User: The starting design is an antibody Fv against a DNA packaging protein from Brachyspira. How does it sit on its target?

Starting design: VH: QVQLQESGPGLVKPSETLSLTCTVSGFPVLMSQWHWVRQAPGKGLEWLGVIYLFGGTNYNTPFTSRLTISVDTSKNQFSLKLSSVTAADTAVYYCARWVASQYTHWGQGTLVTVSS VL: EIVLTQSPDFQSVTPKEKVTITCRASQSVSNKLHWYQQKPDQSPKLLIKHASTLASGIPSRFSGSGSGTDFTLTINSLEAEDAATYYCQQERSNIWTFGQGTKLEIK

Target: MMTNVVTLTEFKKFLNLEGIDYDDDILQLALDSAISYCNKVNETEYKRIDCPPEVKYAILGLATHYFESKTGEASQSEKVALEGVHRLLAIAREKFTL

Co-folded model of the target and the binder:
Amino acid sequence: MMTNVVTLTEFKKFLNLEGIDYDDDILQLALDSAISYCNKVNETEYKRIDCPPEVKYAILGLATHYFESKTGEASQSEKVALEGVHRLLAIAREKFTL
Amino acid sequence: QVQLQESGPGLVKPSETLSLTCTVSGFPVLMSQWHWVRQAPGKGLEWLGVIYLFGGTNYNTPFTSRLTISVDTSKNQFSLKLSSVTAADTAVYYCARWVASQYTHWGQGTLVTVSS
Amino acid sequence: EIVLTQSPDFQSVTPKEKVTITCRASQSVSNKLHWYQQKPDQSPKLLIKHASTLASGIPSRFSGSGSGTDFTLTINSLEAEDAATYYCQQERSNIWTFGQGTKLEIK
Repeated sequence: MMTNVVTLTEFKKFLNLEGIDYDDDILQLALDSAISYCNKVNETEYKRIDCPPEVKYAILGLATHYFESKTGEASQSEKVALEGVHRLLAIAREKFTL
Repeated sequence: QVQLQESGPGLVKPSETLSLTCTVSGFPVLMSQWHWVRQAPGKGLEWLGVIYLFGGTNYNTPFTSRLTISVDTSKNQFSLKLSSVTAADTAVYYCARWVASQYTHWGQGTLVTVSS
Repeated sequence: EIVLTQSPDFQSVTPKEKVTITCRASQSVSNKLHWYQQKPDQSPKLLIKHASTLASGIPSRFSGSGSGTDFTLTINSLEAEDAATYYCQQERSNIWTFGQGTKLEIK
């Protein structure tokens, strides 16, 4: 059984959507897209057991942005959202180069 | 559990700046969408603005020239500043969390009176 | 700009009666219309999400319908605890708008 680095259950808990299944397909797509993006930027396939907290928050933040863009009207500057994500990913890269 | 608490002066003089802070417990302030909503005595709810994940903002049209919403990650707080206030800005001010098409958490509200 | 207009502004109602509150949007908001209840000295409470989905813990006497520009909140068999002000709220177009409110009182 493949275990995602961030699970749909964790993402729903982050969004306060536990027990609500209406948008699971959209949520999973947003989550998978965020995982793929963050892995590609840091050139690392992060695993659940060893994912740094900074990367986990980057995934959750980007997935939230993707979800809000698909379902919502809360389109704020994508540039600002990505700057925050990249800052978190950079912290993870710095720890790696010790 | 996520909790929100408004704080700030209850009295502000006309033409001055109204400043309020919302202290967030149990959740990283940078990682959610936060709103300010107000309610004048005996009147309806009025949305003021939002700060998104990572700090982007959007303001209700009447307030675009007077309103600033910001975040302080070191204190886990977000704030409202409303400049050039008048008696019409007297209201109860709420901070709130917006997630997945709903307000999930509200502060208790704080009354701000604009008076000489 | 999207304006939400509720009707009526005020209604005095006998317990056990059916109550209907309407909300009309100046332009389509699809199903991005939600209903909130506010009792005196309290923060608002979500009743209905996406026009018709009952929020967790809300009694089944509350229901919502509509899409686009015309929306309805219905309370079947009003109870005394339902005395409150009711707001419709929309989230389309990167803005959040409330209707002016409908106050219900018990006769």

Reply: It rests mostly on its heavy chain. With each chain numbered sequentially, heavy Phe27, Pro28 and Met31 in CDR-H1 cover target Phe14 and Tyr57. In CDR-H2, heavy Tyr52 meets target Gln76, heavy Leu53 meets target Gly61, and heavy Phe54 lies on a helical patch of target Ala81, Gly84, Val85 and Leu88. CDR-H3 reaches target Phe14, Leu15, Asn16 and Phe67, while light Asn94 hydrogen-bonds to the backbone of target Ser75. All structures and outcomes here are computational estimates, and none has been measured.

User: What happens with heavy Phe54 to Tyr plus heavy Val99 to Leu?

Reply: The pair scores below the start, which remains the incumbent. The mutations add a hydroxyl at the nonpolar helical patch and enlarge the CDR-H3 side chain touching target Leu15. Either could fit poorly, but no reliable pose emerges, and their effects cannot be separated.

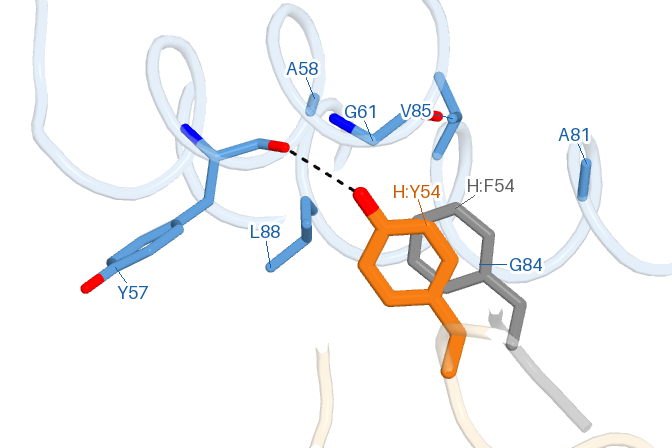
Heavy Phe54 to Tyr, with the old side chain gray, the new one orange, and target residues including Ala81, Gly84, Val85 and Leu88 blue. Throughout, dashed lines are the polar contacts of just the one model drawn; the description keeps to bonds found in a majority of the models.

User: And heavy Met31 to Phe?

Reply: It comes out behind in the prediction. The flexible methionine fits against target Phe14 and Tyr57, where a rigid ring may be harder to accommodate. The new contacts are too uncertain to confirm that.

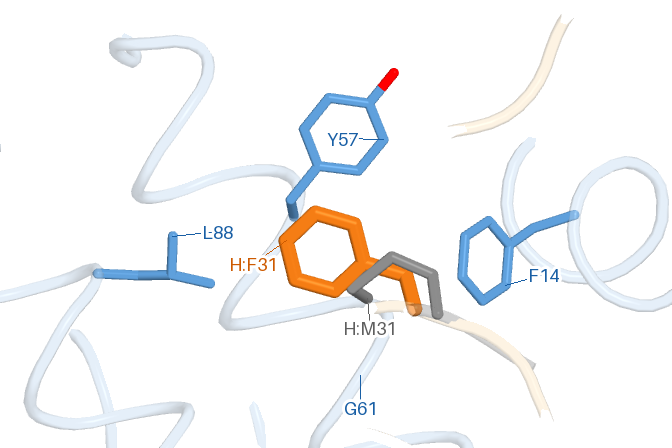
Heavy Met31 to Phe, with target Phe14, Tyr57, Gly61 and Leu88.

User: What about heavy Gly56 to Trp?

Reply: This design underperforms in silico. The CDR-H2 glycine only grazes target Val80, and the tryptophan version has no dependable placement. There may be too little room for an indole, or the loop may need glycine's backbone freedom.

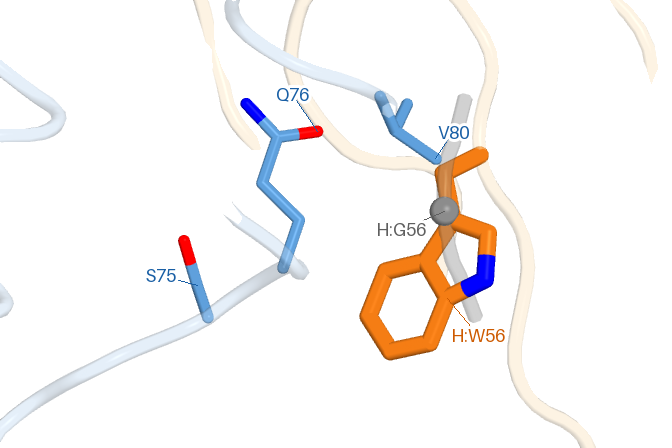
Heavy Gly56 to Trp, with target Ser75, Gln76 and Val80.

User: How does light Trp96 to Lys fare?

Reply: It scores far above the start and becomes the incumbent. The CDR-L3 tryptophan has no consistent target contact, whereas lysine hydrogen-bonds to the backbone of target Ala74. Heavy Trp98 and Ser101 also gain hydrogen bonds to target Glu73, and light Lys32 settles against target Gly72. A slimmer, positive side chain plausibly lets this acidic target loop nestle between the chains.

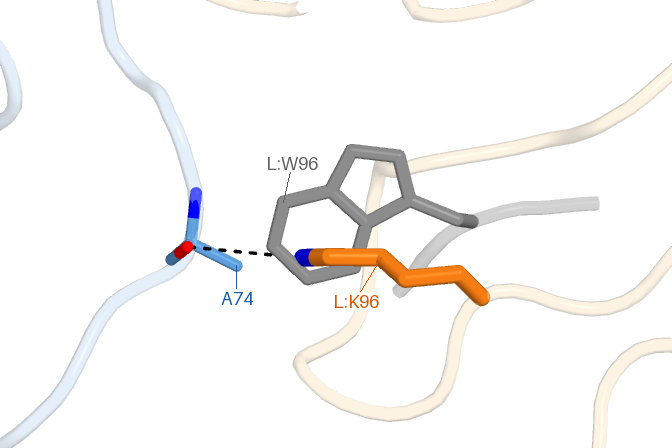
Light Trp96 to Lys, with target Ala74.

User: With light Lys96 in place, what does heavy Gly56 to Leu do?

Reply: The design falls far behind in the prediction. Glycine brushes target Gln76 and Val80, and leucine yields no trustworthy pose. Since aromatic and aliphatic replacements both lose, the position probably needs smallness or flexibility.

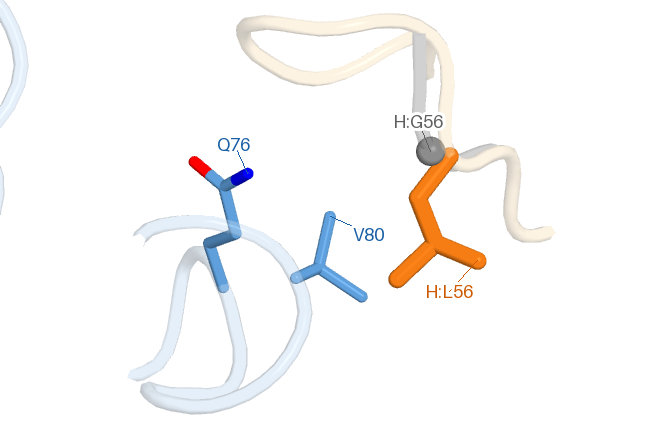
Heavy Gly56 to Leu, with target Gln76 and Val80.

User: What about heavy Trp98 to Asn with heavy Ala100 to Trp?

Reply: Together they score far below the incumbent. In its CDR-H3, heavy Trp98 hydrogen-bonds to target Glu73 and heavy Ala100 touches target Leu17. Shortening the first could break the bond, and enlarging the second could crowd the interface, but the mutant's placement is unresolved.

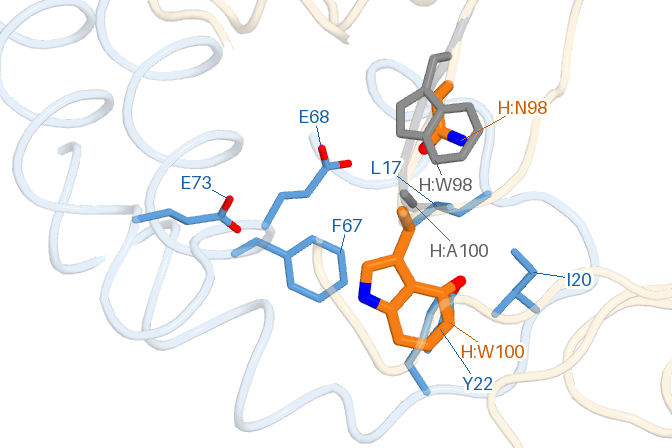
Heavy Trp98 to Asn and Ala100 to Trp, with target residues including Leu17, Phe67 and Glu73.

User: And heavy Gln33 to Tyr with heavy Val99 to Asp?

Reply: That combination underperforms badly in silico. Heavy Gln33 in CDR-H1 skims target Glu68 and Ser75, while heavy Val99 rests on target Leu15. A carboxylate against leucine could be costly, as could tyrosine's bulk. There is no reliable pose, and neither mutation can be singled out.

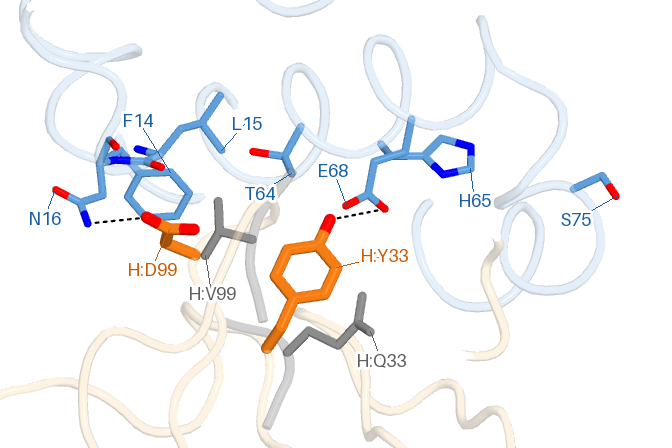
Heavy Gln33 to Tyr and Val99 to Asp, with target residues including Leu15, Glu68 and Ser75.

User: How does heavy Arg97 to Ile compare?

Reply: It scores far below the incumbent. This CDR-H3 arginine hydrogen-bonds to the backbone of target Phe14, which isoleucine's short, nonpolar side chain cannot do. That is a plausible cause, though the mutant cannot be placed with confidence.

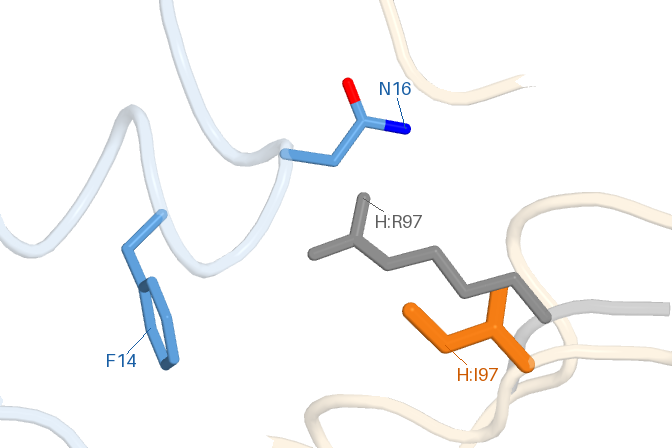
Heavy Arg97 to Ile, with target Phe14 and Asn16.

User: What does light Asn94 to Lys do?

Reply: It comes out far ahead in the prediction and joins light Lys96 in the incumbent. This CDR-L3 position still lies against target Ala74 and Ser75 but gives up its hydrogen bond to the Ser75 backbone. Meanwhile, heavy Gln33 gains a bond to that serine. Extra positive charge near target Glu73 may help, but the contacts alone do not explain so large a gain.

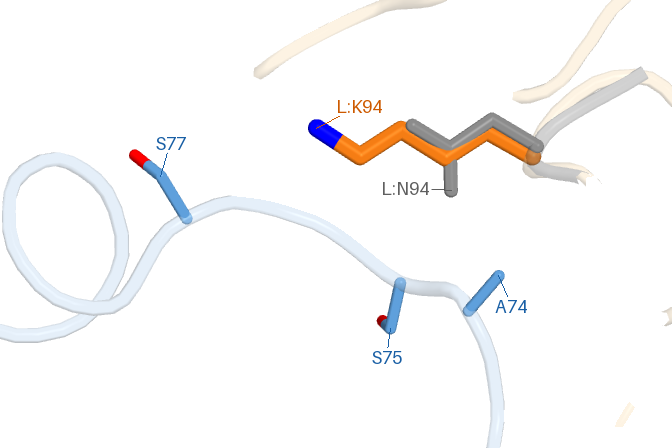
Light Asn94 to Lys, with target Ala74, Ser75 and Ser77.

User: And heavy Phe54 to Trp?

Reply: The prediction puts it far behind the new incumbent. Tryptophan keeps target Gly61, Gly84 and Leu88 and adds Ala81, but loses Val85 and the hydrogen bond from its own backbone to target Arg87. Heavy Leu53 also leaves target Thr64. The larger ring seems to disturb how CDR-H2 sits on the helices.

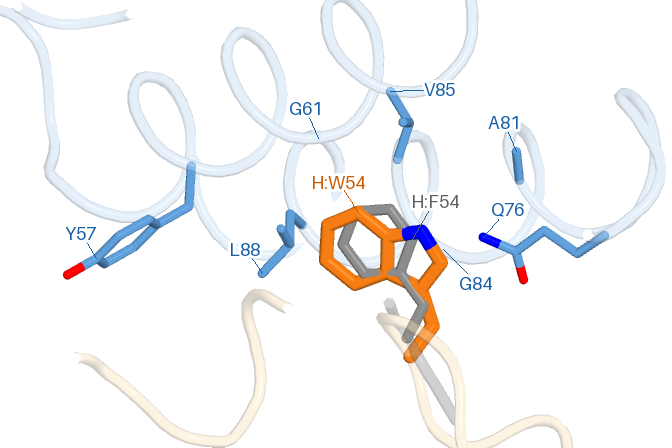
Heavy Phe54 to Trp, with target residues including Gly61, Gly84, Val85 and Leu88.

User: What about light Lys96 to Arg?

Reply: Arginine scores below lysine, so lysine stays. Both hydrogen-bond to the backbone of target Ala74. Heavy Gln33 loses its bond to target Ser75, while light Lys94 gains one to that residue's backbone and heavy Phe54 reaches target Ala81. Light Glu91 also presses against target Glu73, a meeting of like charges that may offset those gains.

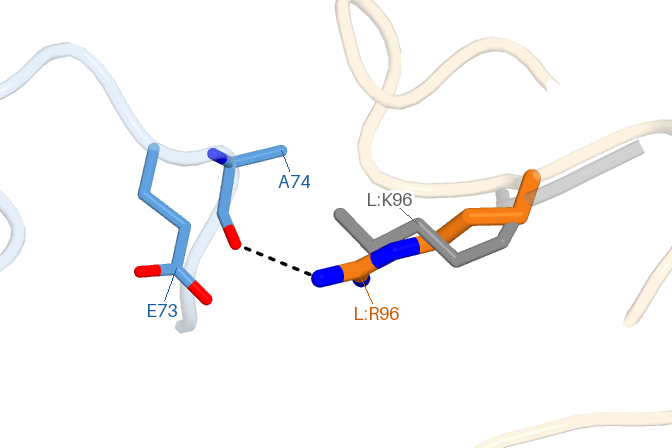
Light Lys96 to Arg, with target Glu73 and Ala74.

User: How does heavy Leu53 to Thr fare?

Reply: It scores about level with the incumbent and is not carried forward. Contact with target Thr64 disappears, but the hydrogen bond from this residue's backbone to target Gln76 survives. The leucine's extra packing apparently contributes little.

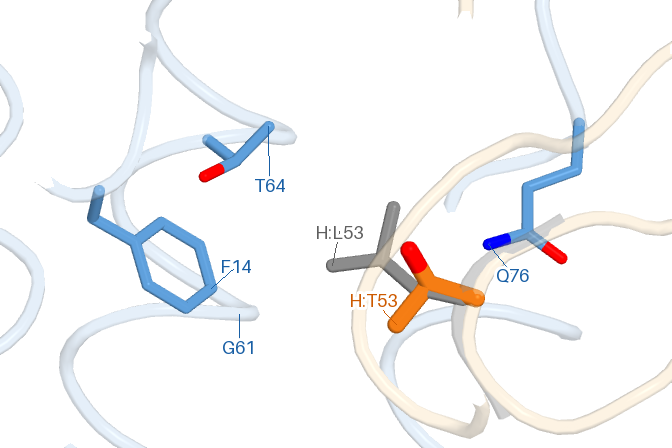
Heavy Leu53 to Thr, with target Phe14, Gly61, Thr64 and Gln76.

User: What happens with heavy Tyr52 to Leu plus heavy Ser101 to Arg?

Reply: The design underperforms by a wide margin in silico. The tyrosine lies along target Ser75 and Gln76, and the serine holds target Glu73 through both backbone and side chain. Leucine lacks the flat ring, and arginine may be too long despite its complementary charge. With no credible pose, the cause stays open.

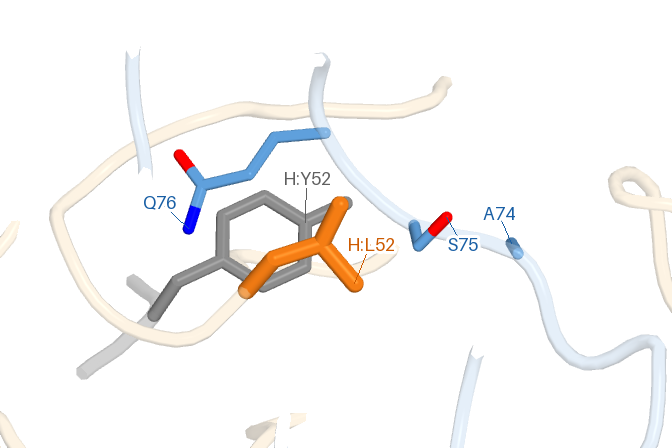
Heavy Tyr52 to Leu, with target Ala74, Ser75 and Gln76.

User: And heavy Trp98 to Asn on its own?

Reply: It lands far behind in the prediction. Asparagine loses the hydrogen bond to target Glu73 and finds no lasting partner. The antibody shifts: heavy Phe27, Pro28 and Gln33 lose their contacts with target Phe14, Tyr57 and Ser75, respectively. New contacts, including heavy Gln102 with the backbone of target Asn16, apparently do not compensate. This mutation is harmful even without heavy Ala100 to Trp.

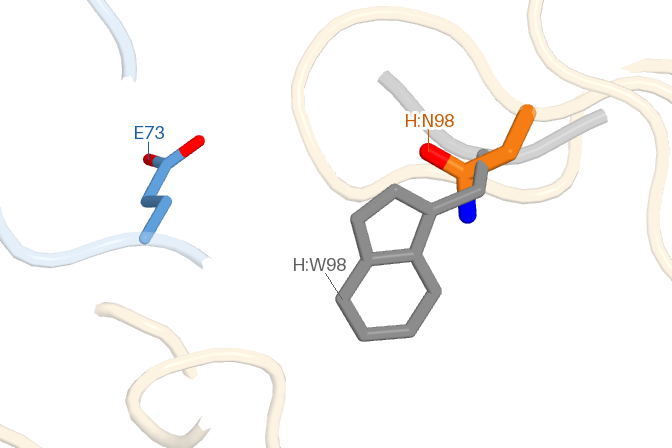
Heavy Trp98 to Asn, with target Glu73.

User: What about heavy Gln33 to Asn with light Glu91 to Leu?

Reply: The pair outperforms the incumbent in silico, and both mutations are kept. Heavy Asn33 retains the hydrogen bond to target Glu68 but not to Ser75. Light Leu91 in CDR-L3 hardly reaches target Ala74, yet the mutation removes a negative charge beside target Glu73, which now forms a salt bridge with light Lys96. Heavy Leu53 and Phe54 add contacts with target Gly61 and Ala81, respectively. Relief of repulsion is a reasonable explanation, although neither mutation is tested alone.

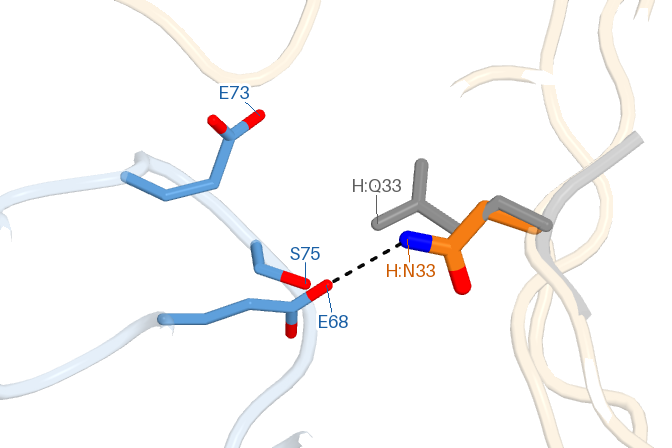
Heavy Gln33 to Asn, with target Glu68, Glu73 and Ser75.

User: How does heavy Trp98 to Asn behave in this background?

Reply: It again scores far below the incumbent. The bond to target Glu73 vanishes and the pose moves. Heavy Tyr52, Gly56 and Gln102 find new hydrogen bonds, but heavy Leu53, heavy Phe54 and light Lys94 lose contacts with target Thr64, Arg87 and Ser75, respectively. A shift in both backgrounds suggests that the tryptophan helps orient the whole interface.

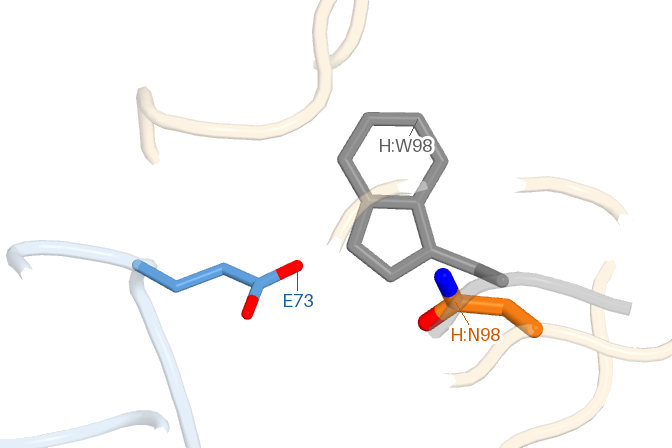
Heavy Trp98 to Asn, shown with target Glu73.

User: And light Lys94 to Asp with light Lys96 to Arg?

Reply: This design comes out behind in the prediction. Arginine preserves the salt bridge to target Glu73 and the bond to the Ala74 backbone, while aspartate touches target Ala74 but loses Ser75. An acid may suit this loop poorly, but arginine alone also loses in an earlier background, so either could contribute.

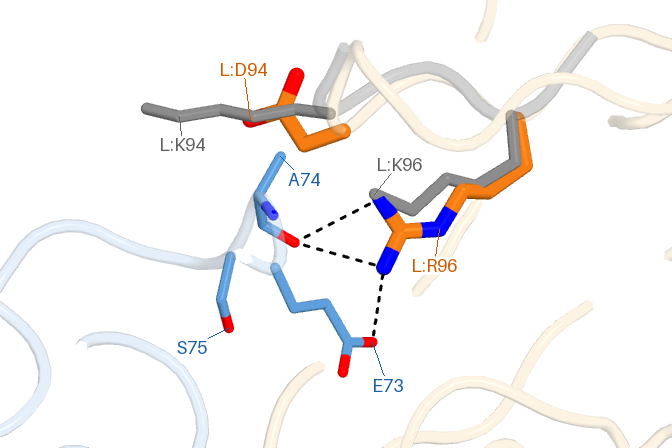
Light Lys94 to Asp and Lys96 to Arg, with target Glu73, Ala74 and Ser75.

User: Which design ranks highest overall?

Reply: The incumbent carrying heavy Gln33 to Asn, light Glu91 to Leu, light Asn94 to Lys and light Trp96 to Lys. It scores far above the start, and its interface is predicted with confidence.

Final design: VH: QVQLQESGPGLVKPSETLSLTCTVSGFPVLMSNWHWVRQAPGKGLEWLGVIYLFGGTNYNTPFTSRLTISVDTSKNQFSLKLSSVTAADTAVYYCARWVASQYTHWGQGTLVTVSS VL: EIVLTQSPDFQSVTPKEKVTITCRASQSVSNKLHWYQQKPDQSPKLLIKHASTLASGIPSRFSGSGSGTDFTLTINSLEAEDAATYYCQQLRSKIKTFGQGTKLEIK

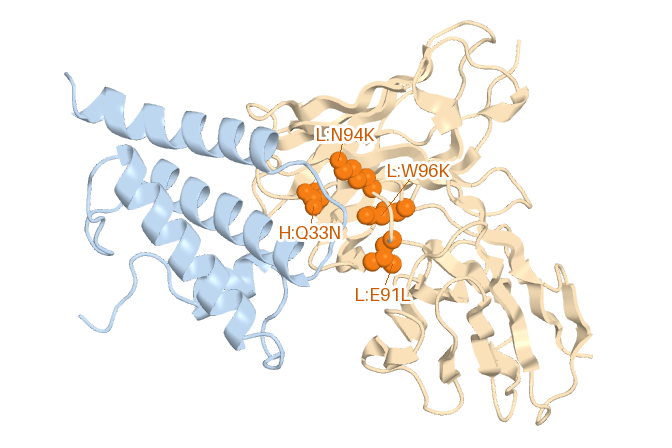
The whole final complex, with the target pale blue, the binder pale orange and side chains that differ from the start as orange spheres.

User: What does this target want from a binder?

Reply: The predictions favor hydrogen-bond donors and positive charge around the target loop from Gly72 to Gln76. Light Lys96 pairs with target Glu73 and bonds to the Ala74 backbone, light Lys94 lies along target Ala74 and Ser75, and heavy Trp98 and Ser101 also hold Glu73. Uncharged light Leu91 and heavy Asn33, which bonds to target Glu68, are favored as a pair.

Elsewhere they favor closely sized nonpolar side chains: heavy Phe54 on the patch around target Gly84, and heavy Met31 against target Phe14 and Tyr57. Heavy Arg97 supplies a long donor to the target Phe14 backbone, while heavy position 53 accepts either leucine or threonine.

They disfavor bulk at heavy Gly56, a larger ring at heavy Phe54, asparagine in place of heavy Trp98, and tryptophan or even arginine at light position 96. Acidic side chains near target Glu73 or Leu15 also look best avoided, though that inference rests on paired mutations.